Design review of a minibinder against a barstar family protein

The starting design is a 63-residue minibinder that sits strand to strand against its target, a barstar family protein from Streptomycetaceae.

Target sequence: MAGHADVGLLDAEGAEMGSYFVSGLTVLDVESSGRGAGLVDLTVALWCENALPGSGAVWELVRTGRLNRTGMWHGLTPGDRRAWLSVALWSADYQRRGKPDAEAGGSFTLDGRHIADRDTFYCAIGEAVNGPGGYFGWNLDALVDCLRRGWGATPPFTLHWESSAQAADRDGVPFGLILEILGARGVRVVLH

Starting design: MRKRLFFPLPLDDDGDVTSVDVFVTDDPSDLDDVNEVLGVEIEKDPETGRNIMRLFVRVTRRR

The two are predicted to dock like this:
Amino acid sequence: MAGHADVGLLDAEGAEMGSYFVSGLTVLDVESSGRGAGLVDLTVALWCENALPGSGAVWELVRTGRLNRTGMWHGLTPGDRRAWLSVALWSADYQRRGKPDAEAGGSFTLDGRHIADRDTFYCAIGEAVNGPGGYFGWNLDALVDCLRRGWGATPPFTLHWESSAQAADRDGVPFGLILEILGARGVRVVLH
Amino acid sequence: MRKRLFFPLPLDDDGDVTSVDVFVTDDPSDLDDVNEVLGVEIEKDPETGRNIMRLFVRVTRRR
């Protein structure tokens, strides 16, 4: 049984898409894979808080290049949306591949039509700033961290929040606190 | 240096896996086989709280 290690997930060309820091790994089963020649399926038990059920399907979209349209998270259940956000976080370096932040003074459009709770806000703003499957925070502290630099956009910038009234009417969206945090950090929010 | 898991999966003449070893090392140059994790399915064991992962691994001999 291994103590602590990383399980790195690779794309078809051998580049790391992301990794999970794990402990207590125990191999439960080994099978020849139905996925192709030269592949095996290992079933393991381990500890990793960041490895959420439902994440595998999202990693497959990343690996195959099919995570390529905004809004692919719209039809997911709440649990699957949380897995979406987790993969967005852990694949962020891979998806950005050293791309610099957008130049200061620009603008982004936040599509508010599907924002109904905290997680859907972060799914939407991640894609507004960084494109399909993009990441820009998963809670308020992470949002503050993203506003410093290196996560796709550095303030000042303008955020055009379309259909913003939908979020303002929802108890699950900390609308006022989000606006306060954005404004305090140099983001001009225009509500539409 | 990050330590990585390596899953040597030696194959017999029919292409079946003969053993599974797990190594934790920061120097993989001594390993005969290199395994690549190309995908994952994740579940949670409700009795223990541990993750149950199915890892989709390509076995490549280094020599």

The binder's segment from Arg50 to Val59 runs antiparallel to the target's stretch from Gly38 to Leu46, joined by backbone hydrogen bonds. Binder Lys3 and Leu5 also pair with the backbone of target Asp6, and binder Val37 with that of target Leu10. Hydrophobic side chains pack around these pairings, and salt bridges reach target Asp6, Glu16 and Arg35.

All structures and outcomes here come from computation, not from an assay. Each mutant is compared with the working design, the best one up to that point.

Mutant 1. Lys3Leu and Arg50His likely make a far poorer binder than the working design. Binder Lys3 bonds to target Asp6 through its backbone, which leucine could also do. Binder Arg50 hydrogen-bonds to the backbone of target Gly24 and Ala45 and lies against Ala45 and Trp47. Histidine may lack that reach, but the mutant cannot be placed reliably, and neither swap is isolated.

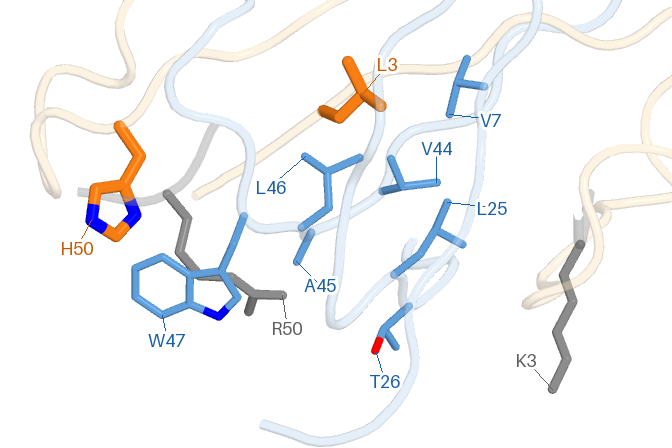
Arg50His and Lys3Leu near target Val7, Ala45 and Trp47, with old side chains gray, new ones orange and target residues blue. Throughout, dashed lines are the polar contacts of just the one model drawn; some don't hold up in repeat predictions, and the text doesn't count them.

Mutant 2. Arg50Tyr with Val57Trp is predicted to be strongly unfavorable for binding. Tyrosine replaces the binder arginine's hydrogen-bonding tip with a ring. Tryptophan adds bulk where binder Val57 pairs with target Val40 and rests on Leu42. Either could disturb the long strand pairing, though no dependable structure emerges to show how.

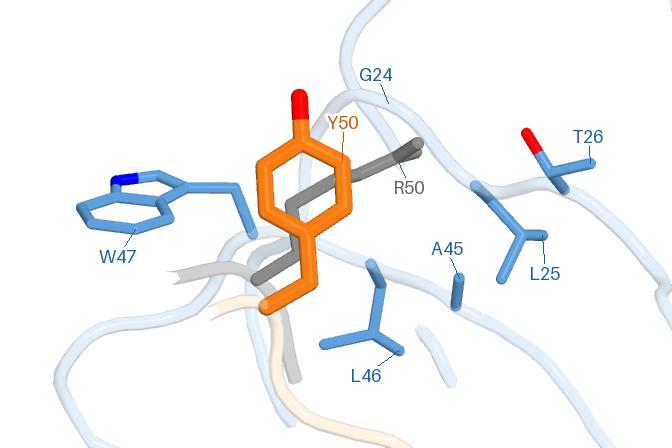
Arg50Tyr beside target Gly24, Ala45 and Trp47.

Mutant 3. The Phe56Lys mutant's affinity is estimated to be lower than the working design's. The binder's ring lies against target Arg35 and Asp41, and the lysine's contacts are uncertain. Although lysine could pair with the aspartate, it offers less nonpolar surface and brings positive charge near the arginine, which may explain the loss.

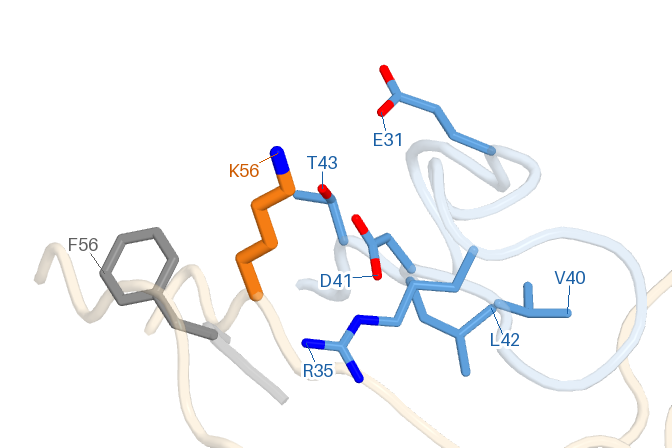
Phe56Lys among target Glu31, Arg35 and Asp41.

Mutant 4. Modeling suggests that, with Arg2Gln and Arg58Pro, the binder loses affinity. Glutamine cannot keep binder Arg2's salt bridges to target Asp6 and Glu16. Binder Arg58 leans on target Leu39, and proline there may distort the end of the strand. The mutant's placement is unresolved, and either swap could be responsible.

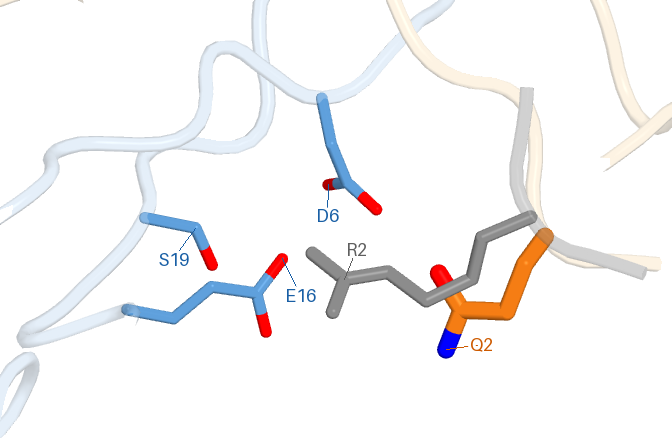
Arg2Gln with target Asp6, Glu16 and Ser19.

Mutant 5. Asn51Trp likely gives a poorer binder than the working design. Binder Asn51 pairs with and rests against target Leu46, and also hydrogen-bonds to the backbone of Cys48 and Ala51. The new contacts cannot be read with confidence, but tryptophan is plausibly too large to sit beside this target loop.

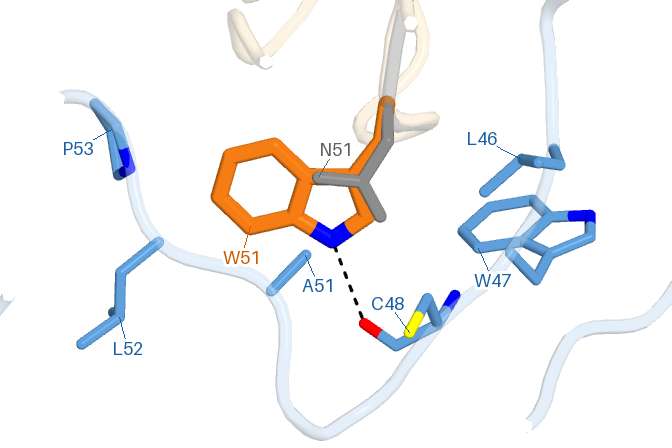
Asn51Trp beside target Leu46, Cys48 and Ala51.

Mutant 6. Thr48Val with Arg50Ile is computed to be strongly unfavorable. Binder Thr48, in a loop, only grazes target Trp47, while isoleucine at binder position 50 has no side-chain donor for the target's backbone. No clear binding arrangement emerges. A third large loss involving Arg50 suggests that it matters, though each came with a second swap.

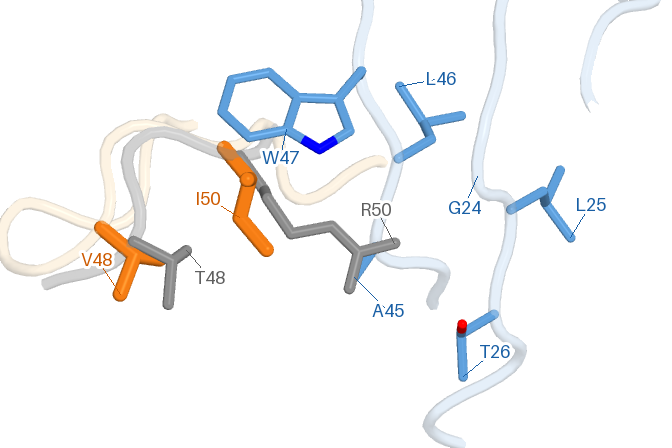
Arg50Ile and Thr48Val near target Gly24, Ala45 and Trp47.

Mutant 7. The Val37Tyr mutant's estimated affinity is below the working design's. Binder Val37 sits against target Leu9 and pairs backbone to backbone with Leu10. Valine is compact and favors strands, so a long aromatic side chain may fit less well, although the modeled complex is too uncertain to confirm it.

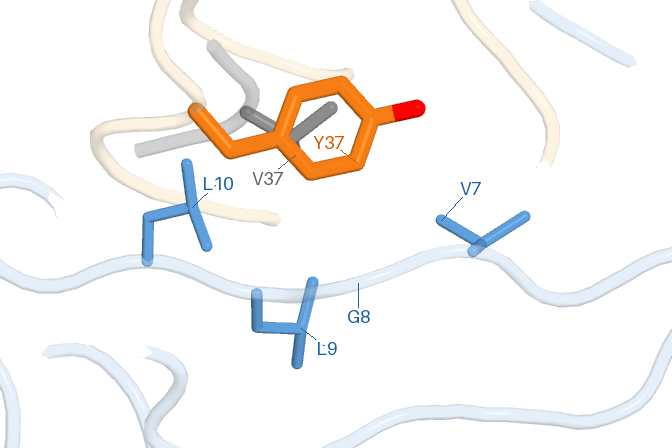
Val37Tyr along target Val7, Gly8, Leu9 and Leu10.

Mutant 8. Modeling suggests that Val37Glu costs the binder a great deal of affinity. Again there is no trustworthy placement. The larger loss than with tyrosine fits a site that prefers a compact nonpolar residue, since a carboxylate against target Leu9 would shed water without gaining a partner.

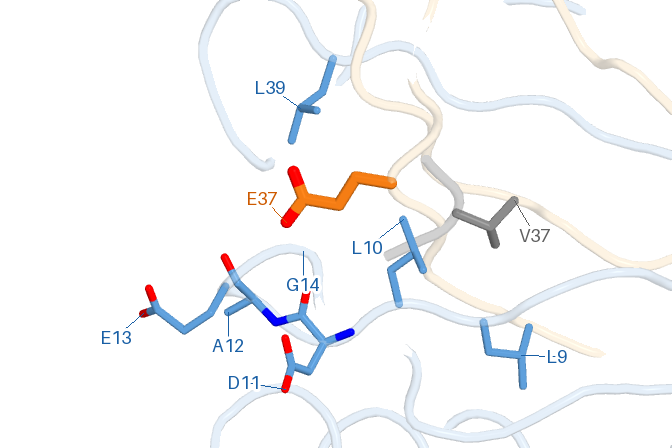
Val37Glu near target Leu9, Leu10, Asp11 and Glu13.

Mutant 9. Glu36Asp and Val40Asn likely produce a much poorer binder. In the working design, binder Glu36 contacts target Leu10 and binder Val40 contacts target Leu9. Shortening one and making the other polar may leave these leucines poorly covered, but the mutant has no settled position, and the two effects cannot be separated.

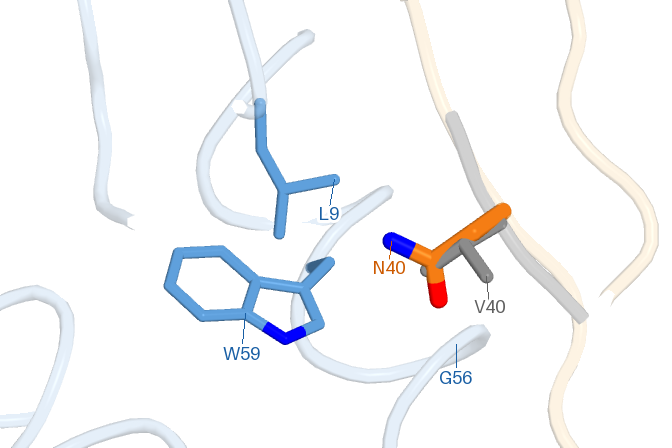
Val40Asn with target Leu9, Gly56 and Trp59.

Mutant 10. Ser19Gly with Val40Pro is predicted to be unfavorable. Binder Ser19 has no lasting contact with the target, whereas binder Val40 meets target Leu9. Both lie in strands, which flexible glycine and kinked proline tend to destabilize. The cost may therefore involve the binder's own fold, though no reliable complex is available to check.

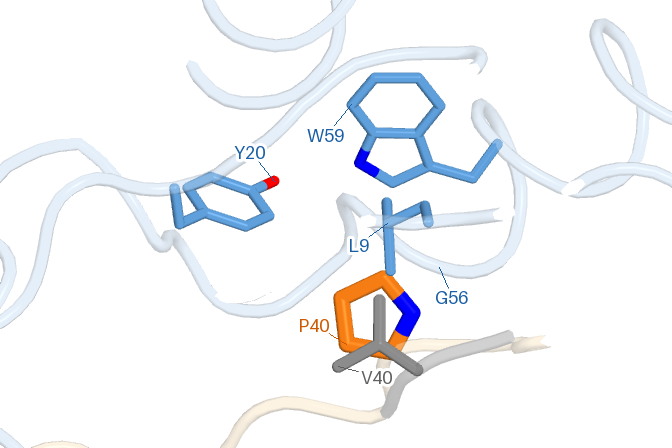
Val40Pro among target Leu9, Tyr20 and Trp59.

Mutant 11. With Asn51Phe and Met53Ile, affinity is estimated to be far lower than the working design's. Both original binder residues touch target Leu46, and binder Met53 pairs with the backbone of target Val44. The new geometry is undetermined. A ring at position 51 may again crowd the site, and branched isoleucine may not reproduce methionine's flexible reach.

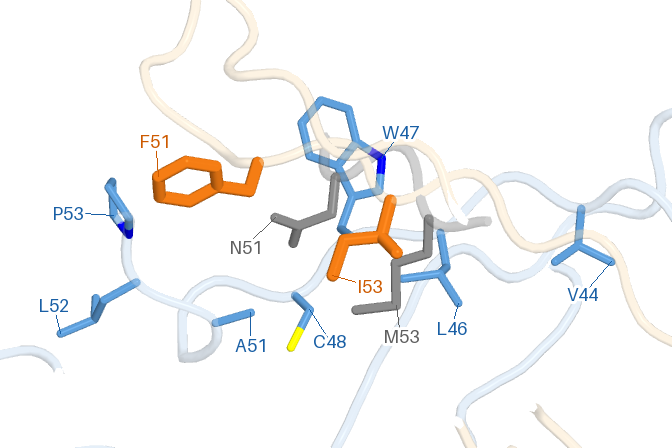
Asn51Phe and Met53Ile near target Val44, Leu46 and Cys48.

Mutant 12. Modeling suggests that, with Ile42Val and Arg54Lys, the binder gains affinity. Binder Val42 keeps target Ala51 and Leu52 but loses Tyr20 and Pro53, and binder Lys54 lies against target Asp41 as the arginine did. Elsewhere, binder Leu5 picks up target Met1, while binder Leu9 and Val24 lose target Val40 and Ala5, respectively. These contacts do not explain the gain. Both swaps enter the working design.

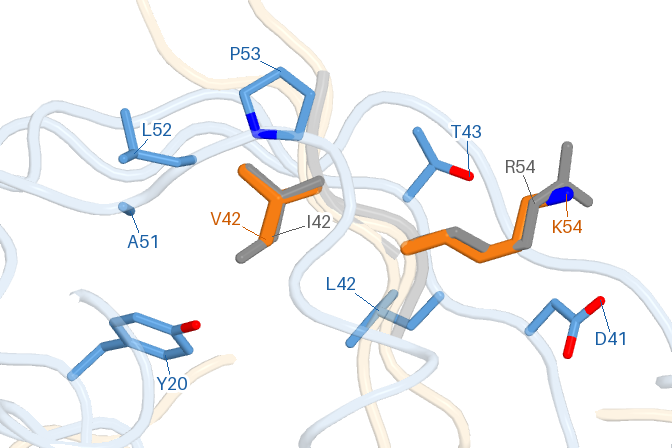
Ile42Val and Arg54Lys with target Tyr20, Asp41, Ala51 and Leu52.

Mutant 13. Leu5Val and Phe56Leu likely make a better binder than the working design. Binder Val5 gives up target Met1 but keeps Ala5, Val7 and the pairing with Asp6. Binder Leu56 stays on target Arg35 and trades Asp41 for Leu39. Binder Val40 gains contact with target Leu9, while binder Arg50 loses its hold on target Gly24 and Ala45. Valine's preference for strands or the new leucine-to-leucine contact could help, and both swaps are carried forward.

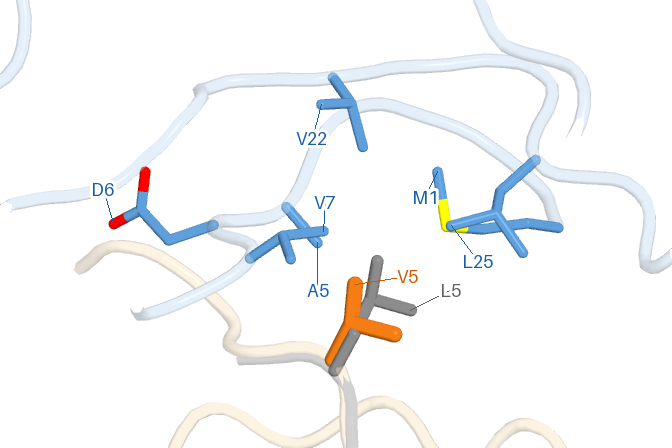
Leu5Val beside target Met1, Ala5, Asp6 and Val7.

Mutant 14. Pro10Glu is computed to be favorable. Neither residue at binder position 10 makes a consistent target contact, so the effect appears indirect. Binder Gly15 gains a backbone hydrogen bond to target Ser32, and binder Arg50 recovers its bonds to target Gly24 and Ala45. Removing proline restores a backbone NH and may let this strand settle better. The swap is kept.

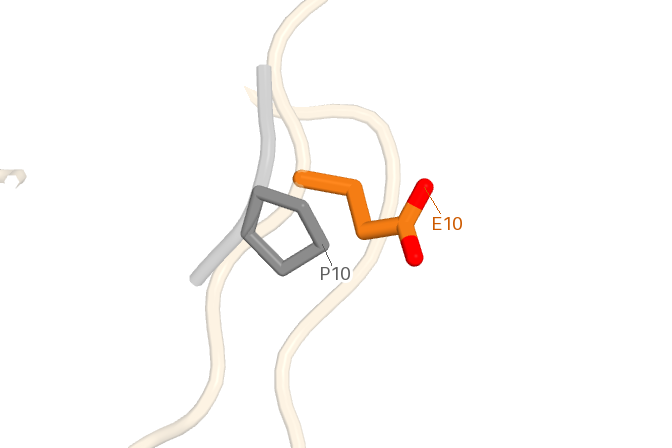
Pro10Glu, with no target residue near enough to be drawn.

Mutant 15. With Val22Pro and Ile52Leu, estimated affinity is lower than the working design's. Binder Pro22 keeps target Leu25 and adds Val27, binder Leu52 still meets target Ala45, and binder Val24 regains target Ala5. However, binder Arg2, Gly15 and Leu55 lose target Phe21, Ser32 and Leu42, respectively. Proline may reshape its loop and shift these contacts, though it is not tested alone. Neither swap is kept.

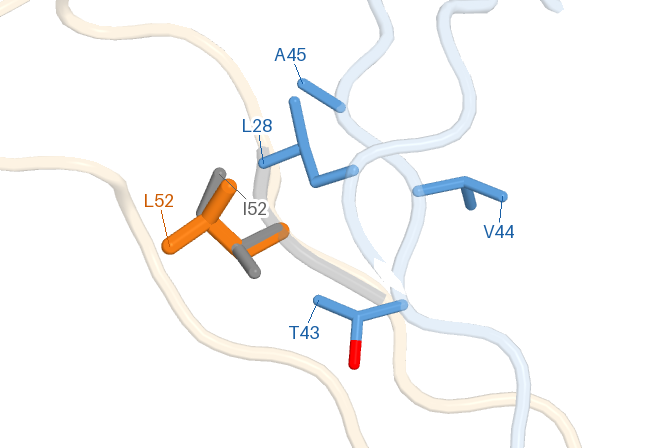
Ile52Leu near target Leu28, Thr43 and Ala45.

Mutant 16. Modeling suggests that the binder loses affinity upon Arg4Leu. Binder Arg4 forms a salt bridge with target Glu16. The leucine instead meets target Met1, Ala5 and Val7 and pairs with the backbone of Asp6, a bond that binder Lys3 loses. Binder Arg2 gives up target Phe21 and its Asp6 salt bridge for Ala2, His4 and Ala5. The strand appears to slip by a residue, burying leucine at the expense of charge pairs. Arg4 stays.

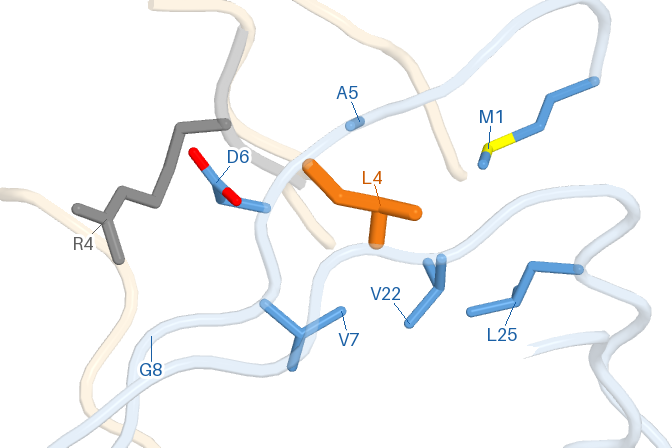
Arg4Leu along target Met1, Ala5, Asp6 and Val7.

Mutant 17. Val57Trp alone likely gives a far poorer binder. The tryptophan keeps valine's backbone pairing with target Val40 and its contact with Leu42, and adds packing against that target valine. Binder Phe7 gains target Val27 and Val44, but binder Glu36 and Val37 lose their contacts with target Leu10, including a backbone bond. The bulk may pry that second pairing apart, and could also account for mutant 2. Val57 stays.

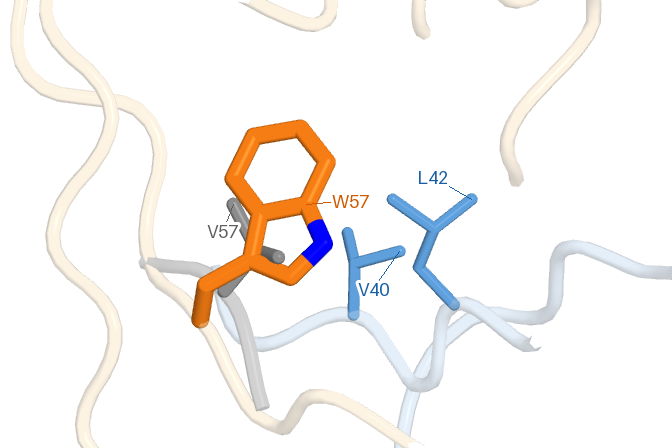
Val57Trp beside target Val40 and Leu42.

Mutant 18. Asn51Thr with Ile52Leu is predicted to have no appreciable effect. Binder Thr51 keeps the pairing and packing with target Leu46 but drops the hydrogen bonds to Cys48 and Ala51, and binder Leu52 remains on target Ala45. Those bonds thus seem dispensable here, which supports bulk as the trouble with rings at position 51. The working design is unchanged.

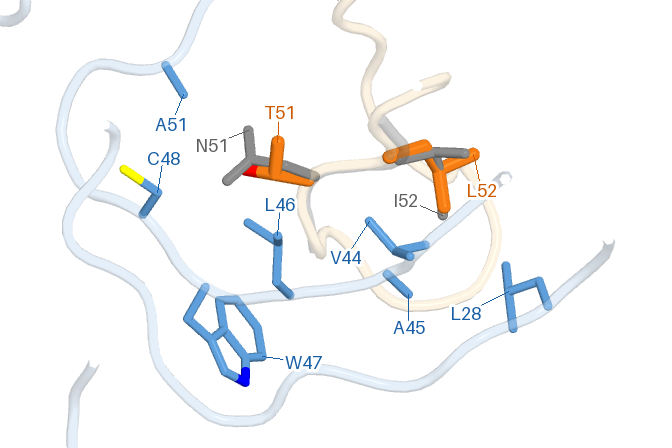
Asn51Thr and Ile52Leu near target Ala45, Leu46, Cys48 and Ala51.

The best design overall is mutant 14, which carries Leu5Val, Pro10Glu, Ile42Val, Arg54Lys and Phe56Leu. It is predicted to bind far better than the starting design, and its interface is modeled with confidence.

Final design: MRKRVFFPLELDDDGDVTSVDVFVTDDPSDLDDVNEVLGVEVEKDPETGRNIMKLLVRVTRRR

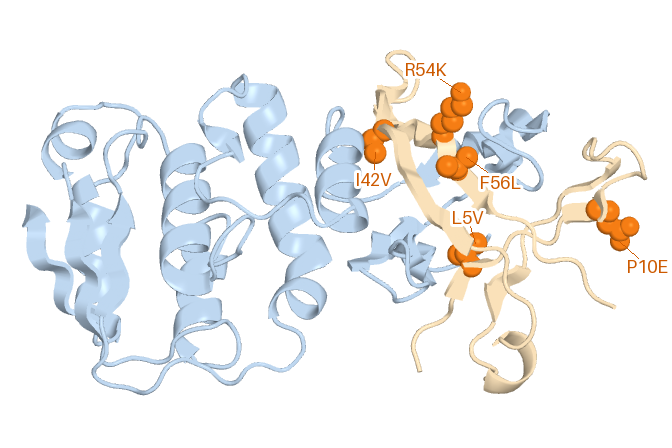
The final complex, with the target pale blue, the binder pale orange and side chains that differ from the start as orange spheres.

The predictions favor a binder that holds its backbone pairings together: binder positions 51, 53, 55, 57 and 59 along the target from Leu46 back to Gly38, positions 3 and 5 on target Asp6, and position 37 on target Leu10. Around these they favor modest nonpolar side chains, with valine at binder positions 5, 37, 40, 42 and 57, methionine at 53 and leucine at 56. The evidence for valine is most direct at 37 and 57, since the other choices rest on paired swaps.

Among polar residues, the predictions favor binder Arg4 facing target Glu16 and a small side chain, asparagine or threonine, at binder position 51. Less certainly, they favor binder Arg2 near target Asp6, binder Arg50 reaching the backbone of target Gly24 and Ala45, and binder Lys54 beside target Asp41. They disfavor large rings at binder positions 37, 51 and 57, glutamate at 37, lysine at 56 and probably a polar residue at 40. Proline in the binder's strands also appears best avoided, even where it makes no steady contact with the target.